The target is a fimbrial protein: MIKQLTLASAITAAMALAPLTAHAFDGTVTITGTLSGATCDVKINNGSNNATVGLPGVSASTLSSKGATTGATNFTIALSNCTNATGKSVRTFFEAGPNVNTADGTLTNRAVSNAATNVSVQLLDIDGYALKAGDASQRNPSKTSVPIVNNGATMVYGAQYYAQGAATAGDVSTSVTYSIDYL

Our starting binder is a nanobody, numbered sequentially along its chain: EVQLVESGGGVVQPGGSLRLSCAASGFTISDYYMYWYRQAAGIERELIASINRGGLPFYVDSVKGRFTISRDNSENTMYLQMNSLRAEDTGLYYCASSKRPYGISSTWIDYWGQGTLVTVSS

Modelled complex:
Amino acid sequence: MIKQLTLASAITAAMALAPLTAHAFDGTVTITGTLSGATCDVKINNGSNNATVGLPGVSASTLSSKGATTGATNFTIALSNCTNATGKSVRTFFEAGPNVNTADGTLTNRAVSNAATNVSVQLLDIDGYALKAGDASQRNPSKTSVPIVNNGATMVYGAQYYAQGAATAGDVSTSVTYSIDYL
Amino acid sequence: EVQLVESGGGVVQPGGSLRLSCAASGFTISDYYMYWYRQAAGIERELIASINRGGLPFYVDSVKGRFTISRDNSENTMYLQMNSLRAEDTGLYYCASSKRPYGISSTWIDYWGQGTLVTVSS
């Protein structure tokens, strides 16, 4: 009640399990760009080519078994001022890296304190389906790409919590590096 | 023949709620990106929300947190739940669809509905 001043409308909720602090997870994903050889300017969520995406607070009970997902949040990768791009399309490739779980392509939780357990971050492609960071399946010819029009393109991706097992409450923080495929 | 038919518009007080529906016929929405656009008097039609084939929504900042887009592929229908309505939400609301992912640009919309009017006034 003190500092915690729980959002719980209080003690009046009889047998209603107060959804905890209602926000068992506060998650962020830092998205870092690799700009070598780029023909366009890149902005994430209308900011810079590097950005932090906040995931909503969710109850750990929604992530009770492996494969459960919740908290899907979009982010945009917008290209502008493209040169030599007539007739081309783009698609983001999310790179392998130290936070990438090679078995399922999810991003491991790197929160330094109060870390949630048994939870990772799963990326969603522009069609809304799970993608595997670091994996060549992101480049399959059947995967959707976005045409460059008026020297620009906007791609909408997603990130969500992914259960590795019965998750425990705590913070989620992770990161991924990306590059742009010009097709 | 392809049609998108919006419904659920009406007059509501500020702070109120409305739920819009967009029923599609002549095609299966599961293969399409779906969109809600809004047109206020004297202003160009603007995107307010979209939902991709996998169900991930996108919202412009002016409606984020207040509006919820959803799709029911089994009913071939898309919805827009509008909460905490404000006077500036008044306008003609259009359903739209596209086969290709053109981001948020209206230039590549394949099908448009006729619109449903939402009026927010005290």

Every structure and binding change here is computed, and none is confirmed by measurement.

## Trial 1: R53F and L56I

We begin in the binder's CDR2, with R53F and L56I. Arg53 forms a salt bridge with target Asp127 and a hydrogen bond to Thr144, while Leu56 rests against target Ala72 and Asn74.

With these mutations, the nanobody is predicted to bind far more loosely, so the start remains the running best. The variant has no reliable pose. Losing the positive charge beside Asp127 may hurt, but we cannot separate the two mutations.

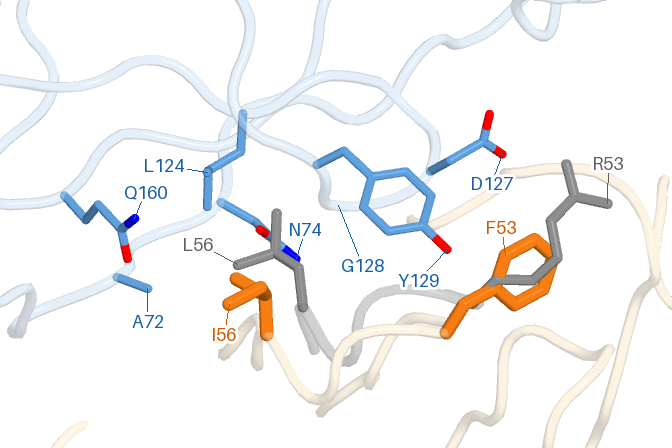
R53F and L56I near target Ala72, Asn74 and Asp127, with old side chains gray, new ones orange and target residues blue. These views use one predicted model apiece and draw its polar contacts as dashes; the description keeps to bonds found in a majority of the models.

## Trial 2: P101T

In the binder's CDR3, P101T replaces a proline that leans on target Thr144.

P101T makes predicted binding stronger, and we carry it forward. Thr101 only brushes target Ile126, Thr144, Ser145 and Pro147, while binder Ile104 gains packing against target Thr154. Removing proline's rigid ring may let the loop settle, and threonine adds groups that can donate hydrogen bonds.

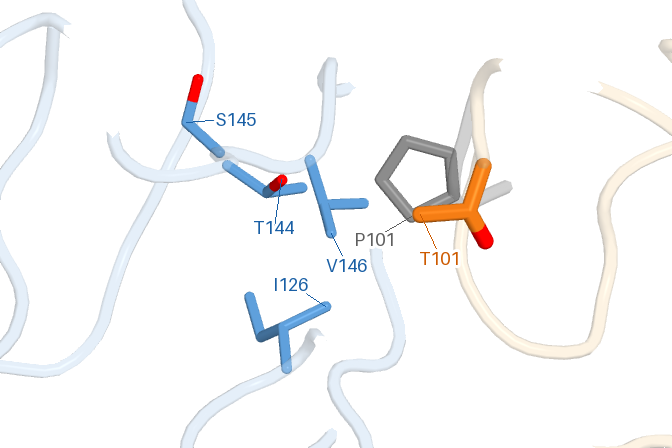
P101T beside target Ile126, Thr144, Ser145 and Val146.

## Trial 3: F58Y and I104L

Now take F58Y with I104L. In the running best, Phe58 of CDR2 grazes the target's strands at Asn74, Thr76 and Val156, and Ile104 of CDR3 sits against target Thr154 and Val156.

This variant shows better computed binding and becomes the running best. Tyr58 packs against Thr76 and Val156, Leu104 keeps isoleucine's partners, and binder Tyr33 gains packing against target Asp127. A snugger fit on the strands is plausible, though neither mutation can take the credit alone.

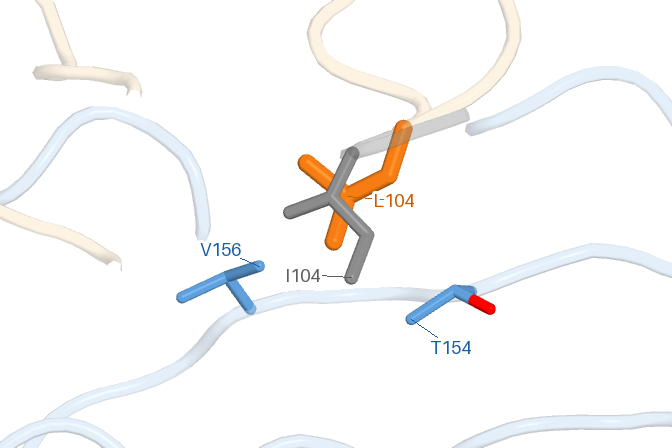
I104L beside target Thr154 and Val156.

## Trial 4: G54Q and L104Y

G54Q adds a side chain to a CDR2 glycine whose backbone hydrogen-bonds to that of target Asp127. L104Y enlarges the leucine lying on target Thr154 and Val156.

Against the running best, the pair is predicted to leave a much poorer binder, and we drop it. No dependable pose emerges. Either larger side chain could crowd the interface.

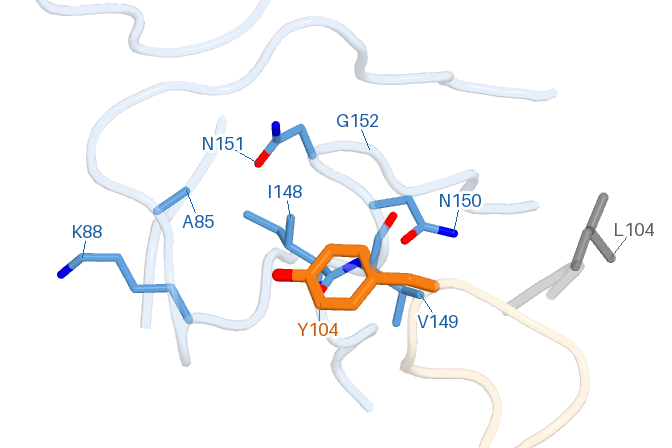
L104Y, with the variant laid onto the earlier design's pose and target Ile148, Val149 and Asn150 among the residues drawn.

## Trial 5: Y58Q

Y58Q puts a flexible amide in place of the binder's ring on target Thr76 and Val156.

With Y58Q, the nanobody is expected to hold the target far more loosely, so Tyr58 stays. The variant cannot be placed with confidence. Since phenylalanine and tyrosine both support a pose, this patch probably favors a broad aromatic surface.

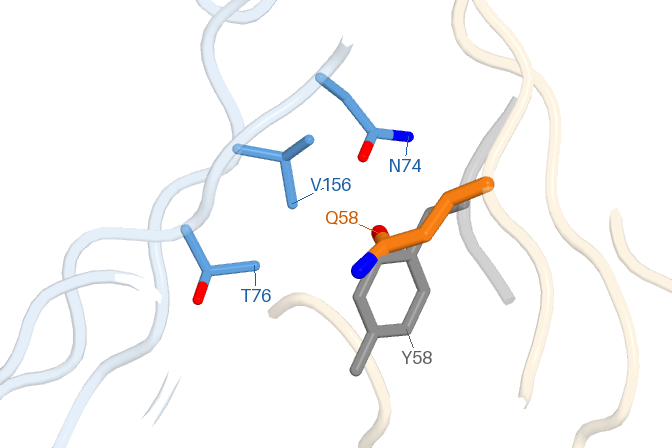
Y58Q near target Asn74, Thr76 and Val156.

## Trial 6: G54V

G54V changes only binder Gly54, the backbone partner of target Asp127.

It makes modelled binding much weaker, and we keep glycine. There is no trustworthy pose to inspect. This turn may need glycine's small size or its unusual backbone angles, which would also fit the result with glutamine.

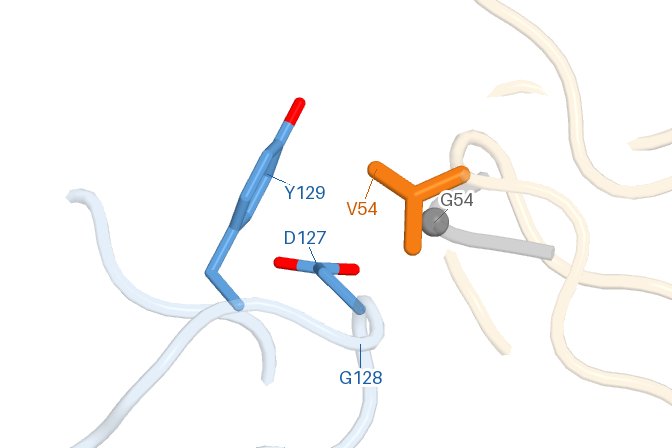
G54V beside target Asp127, Gly128 and Tyr129.

## Trial 7: T101G

T101G removes the side chain of binder Thr101, which in the running best hydrogen-bonds to the backbone of target Ser145 and rests on Pro147.

The T101G variant shows far poorer predicted binding and is set aside. Gly101 merely skims target Thr144 and Ser145. So being rid of proline is apparently not enough: threonine's hydroxyl and methyl groups probably help grip this target loop.

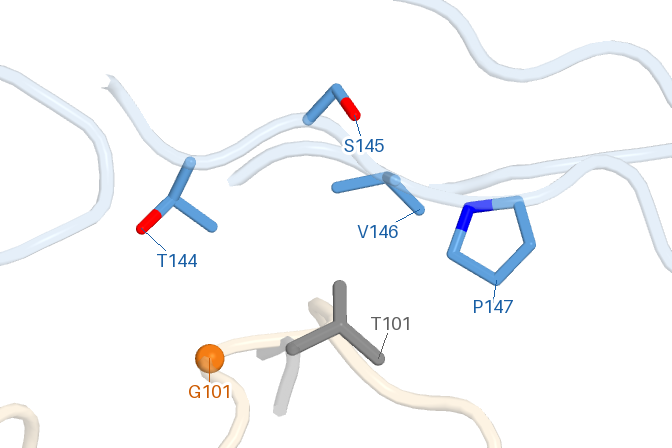
T101G beside target Thr144, Ser145, Val146 and Pro147.

## Trial 8: Y33Q

Y33Q takes us to the binder's CDR1, where Tyr33 hydrogen-bonds to target Asp127 and Thr144 and also packs against Asp127.

Compared with the running best, Y33Q is predicted to give a much poorer binder, so tyrosine stays. Gln33 manages only a light touch on target Ile126. Glutamine can form hydrogen bonds too, but it likely lacks the reach and rigidity that the ring provides.

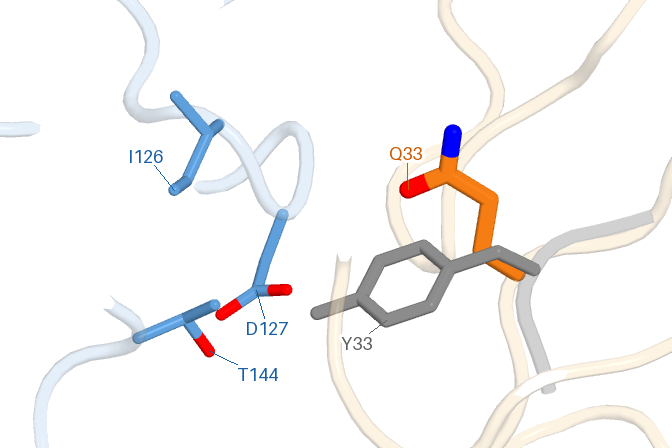
Y33Q near target Ile126, Asp127 and Thr144.

## Trial 9: P57Y and L104D

P57Y replaces a CDR2 proline whose backbone hydrogen-bonds to target Asn74. L104D puts an acid where leucine meets target Thr154 and Val156.

With both, the nanobody is computed to bind far more loosely, and we keep neither. No convincing pose is found. Burying a charge against valine should be costly, and losing proline may loosen CDR2, but either could be responsible.

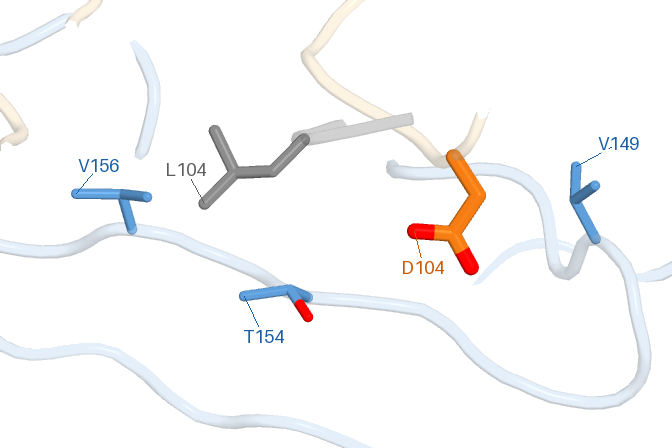
L104D, with the variant laid onto the earlier design's pose, near target Val149, Thr154 and Val156.

## Trial 10: R100Q and T101D

R100Q and T101D change neighbors in CDR3. Arg100 just reaches target Thr144, while Thr101 engages the target's Ser145 backbone and Pro147.

Together they make predicted binding much weaker, and the running best stands. Gln100 has no lasting target contact, and Asp101 only grazes target Ile126 and Thr144 through Val146. Losing threonine's contacts is a likely cause, as with T101G, though the more negative loop may also matter.

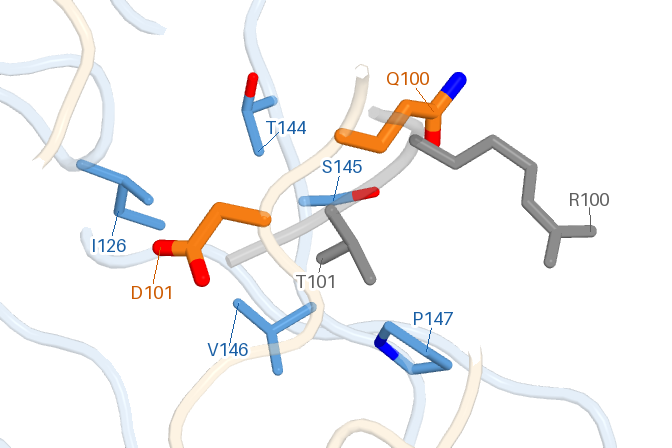
R100Q and T101D near target Ile126, Thr144, Ser145 and Pro147.

## Trial 11: R53K

R53K swaps one positive side chain for another, where binder Arg53 forms its salt bridge with target Asp127.

The R53K variant shows better predicted binding and becomes the running best. Notice that the salt bridge is no longer seen. Instead, the backbone of Lys53 hydrogen-bonds to the backbone of Asp127. Perhaps the slimmer lysine lets the two loops align while keeping a positive charge near the acid.

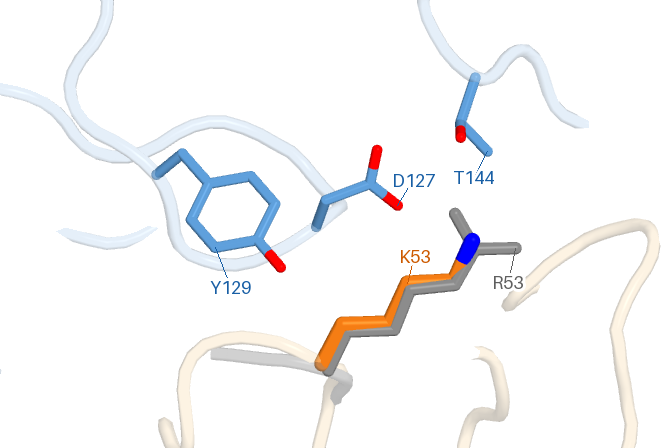
R53K near target Asp127, Tyr129 and Thr144.

## Trial 12: K53F and W108D

K53F replaces that lysine, with its backbone bond to target Asp127. W108D replaces a CDR3 tryptophan lying against target Pro147 and Val149.

Against the running best, the pair is predicted to leave a far poorer binder, and we discard it. The pose is too uncertain to read. Aspartate seems ill suited to that nonpolar patch, but phenylalanine beside Asp127 could also be to blame.

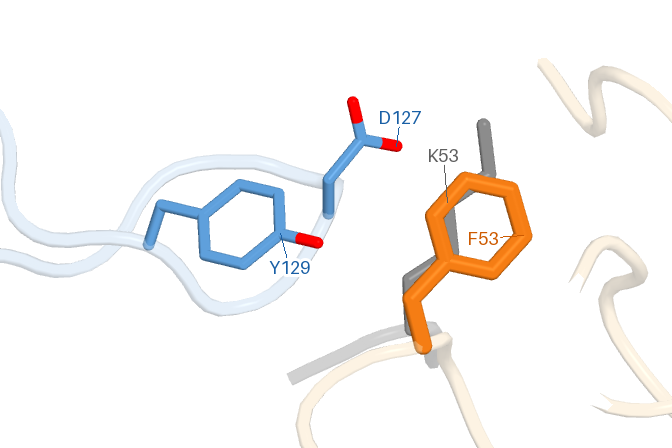
K53F near target Asp127 and Tyr129.

## Trial 13: Y102H

Y102H puts a smaller, more polar ring in CDR3, where Tyr102 nestles against target Ile126 and Val156.

With Y102H, the nanobody is predicted to bind more loosely, so Tyr102 stays. His102 packs against target Pro147 instead. Binder Thr101 and Trp108 both lose their packing on that proline, and Thr101 also loses its bond to the target's Ser145 backbone. This suggests that tyrosine holds its CDR3 neighbors in position.

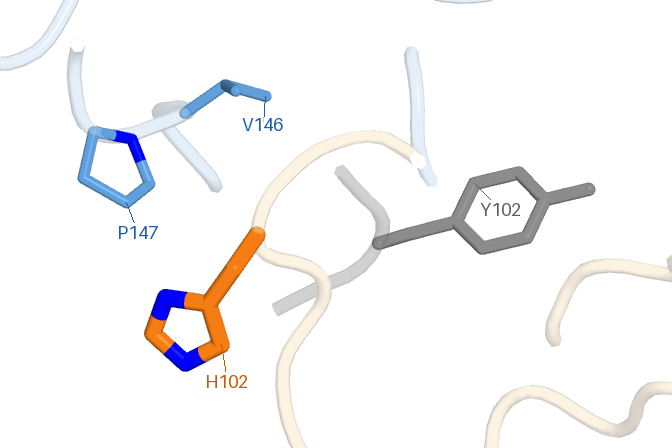
Y102H, with the old binder laid onto the new pose, near target Val146 and Pro147.

## Trial 14: K53W

K53W brings an indole ring to binder position 53, where lysine pairs its backbone with that of target Asp127.

K53W makes computed binding much weaker, and lysine stays. We get no reliable pose. Taken with arginine, lysine and the two phenylalanine variants, this suggests that the site prefers a flexible, positive side chain to a bulky aromatic one.

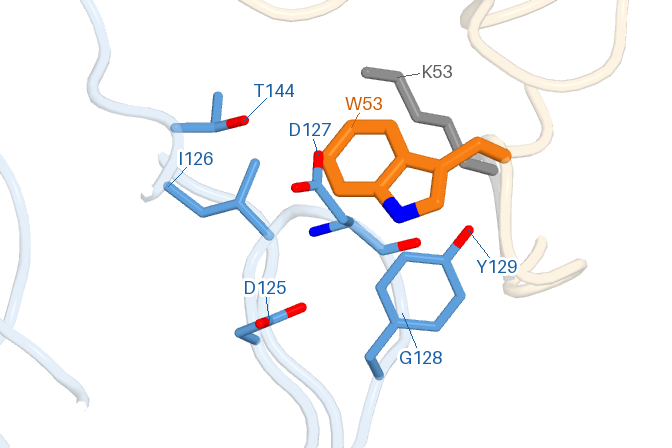
K53W, with the variant laid onto the earlier design's pose, near target Asp125, Asp127, Tyr129 and Thr144.

## Trial 15: L56E

L56E places a carboxylate in CDR2, where Leu56 lies along target Ala72, Thr73 and Asn74.

The L56E variant shows far poorer modelled binding, and we keep leucine. Its placement on the target is unresolved. Glutamate would presumably have to shed water here, with no positive partner among those residues to repay the cost.

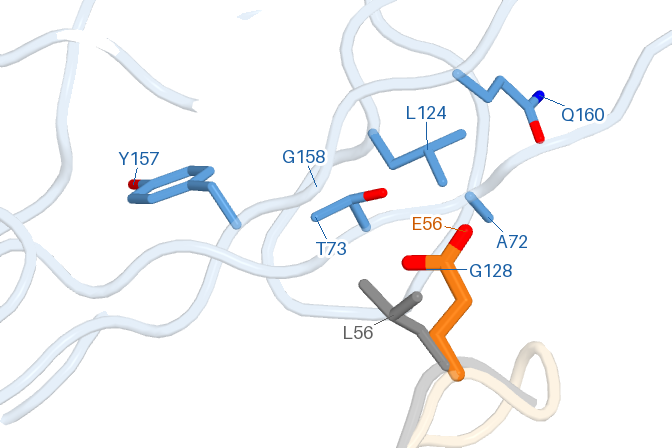
L56E, with the variant laid onto the earlier design's pose, near target Ala72, Thr73 and Leu124.

## What the predictions favor

The best design overall carries R53K, F58Y, P101T and I104L. It is predicted to bind far better than the start, and its interface is modelled with confidence.

Here is its sequence: EVQLVESGGGVVQPGGSLRLSCAASGFTISDYYMYWYRQAAGIERELIASINKGGLPYYVDSVKGRFTISRDNSENTMYLQMNSLRAEDTGLYYCASSKRTYGLSSTWIDYWGQGTLVTVSS

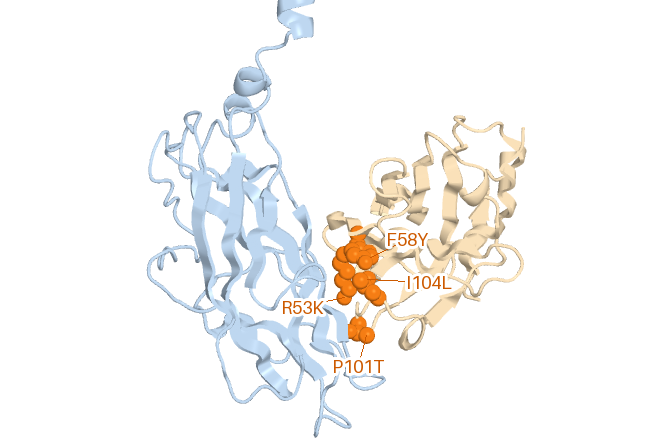
The whole final complex, with the target pale blue, the binder pale orange and the side chains that differ from the start as orange spheres.

So what does this target want? Around its Asp127 loop, the predictions favor a close hydrogen-bonded fit from binder Tyr33, Lys53 and Gly54. Binder Asn52, never varied, joins them by bonding to the backbone of target Ile126.

Along the target's strands, they favor uncharged packing from the binder: leucine at 56 and 104, and tyrosine at 58 and 102, with Pro57 offering its backbone to target Asn74. Against target Ser145 through Val149, they favor a small hydroxyl-bearing threonine at binder position 101 and a broad tryptophan at 108. The case for positions 57, 104 and 108 is less certain, because each changes only alongside another.

In the binder, the predictions argue against adding a side chain at 54, putting an aromatic ring at 53, trading these tyrosines for smaller polar residues, stripping the side chain from 101, or placing acids where nonpolar side chains meet the target.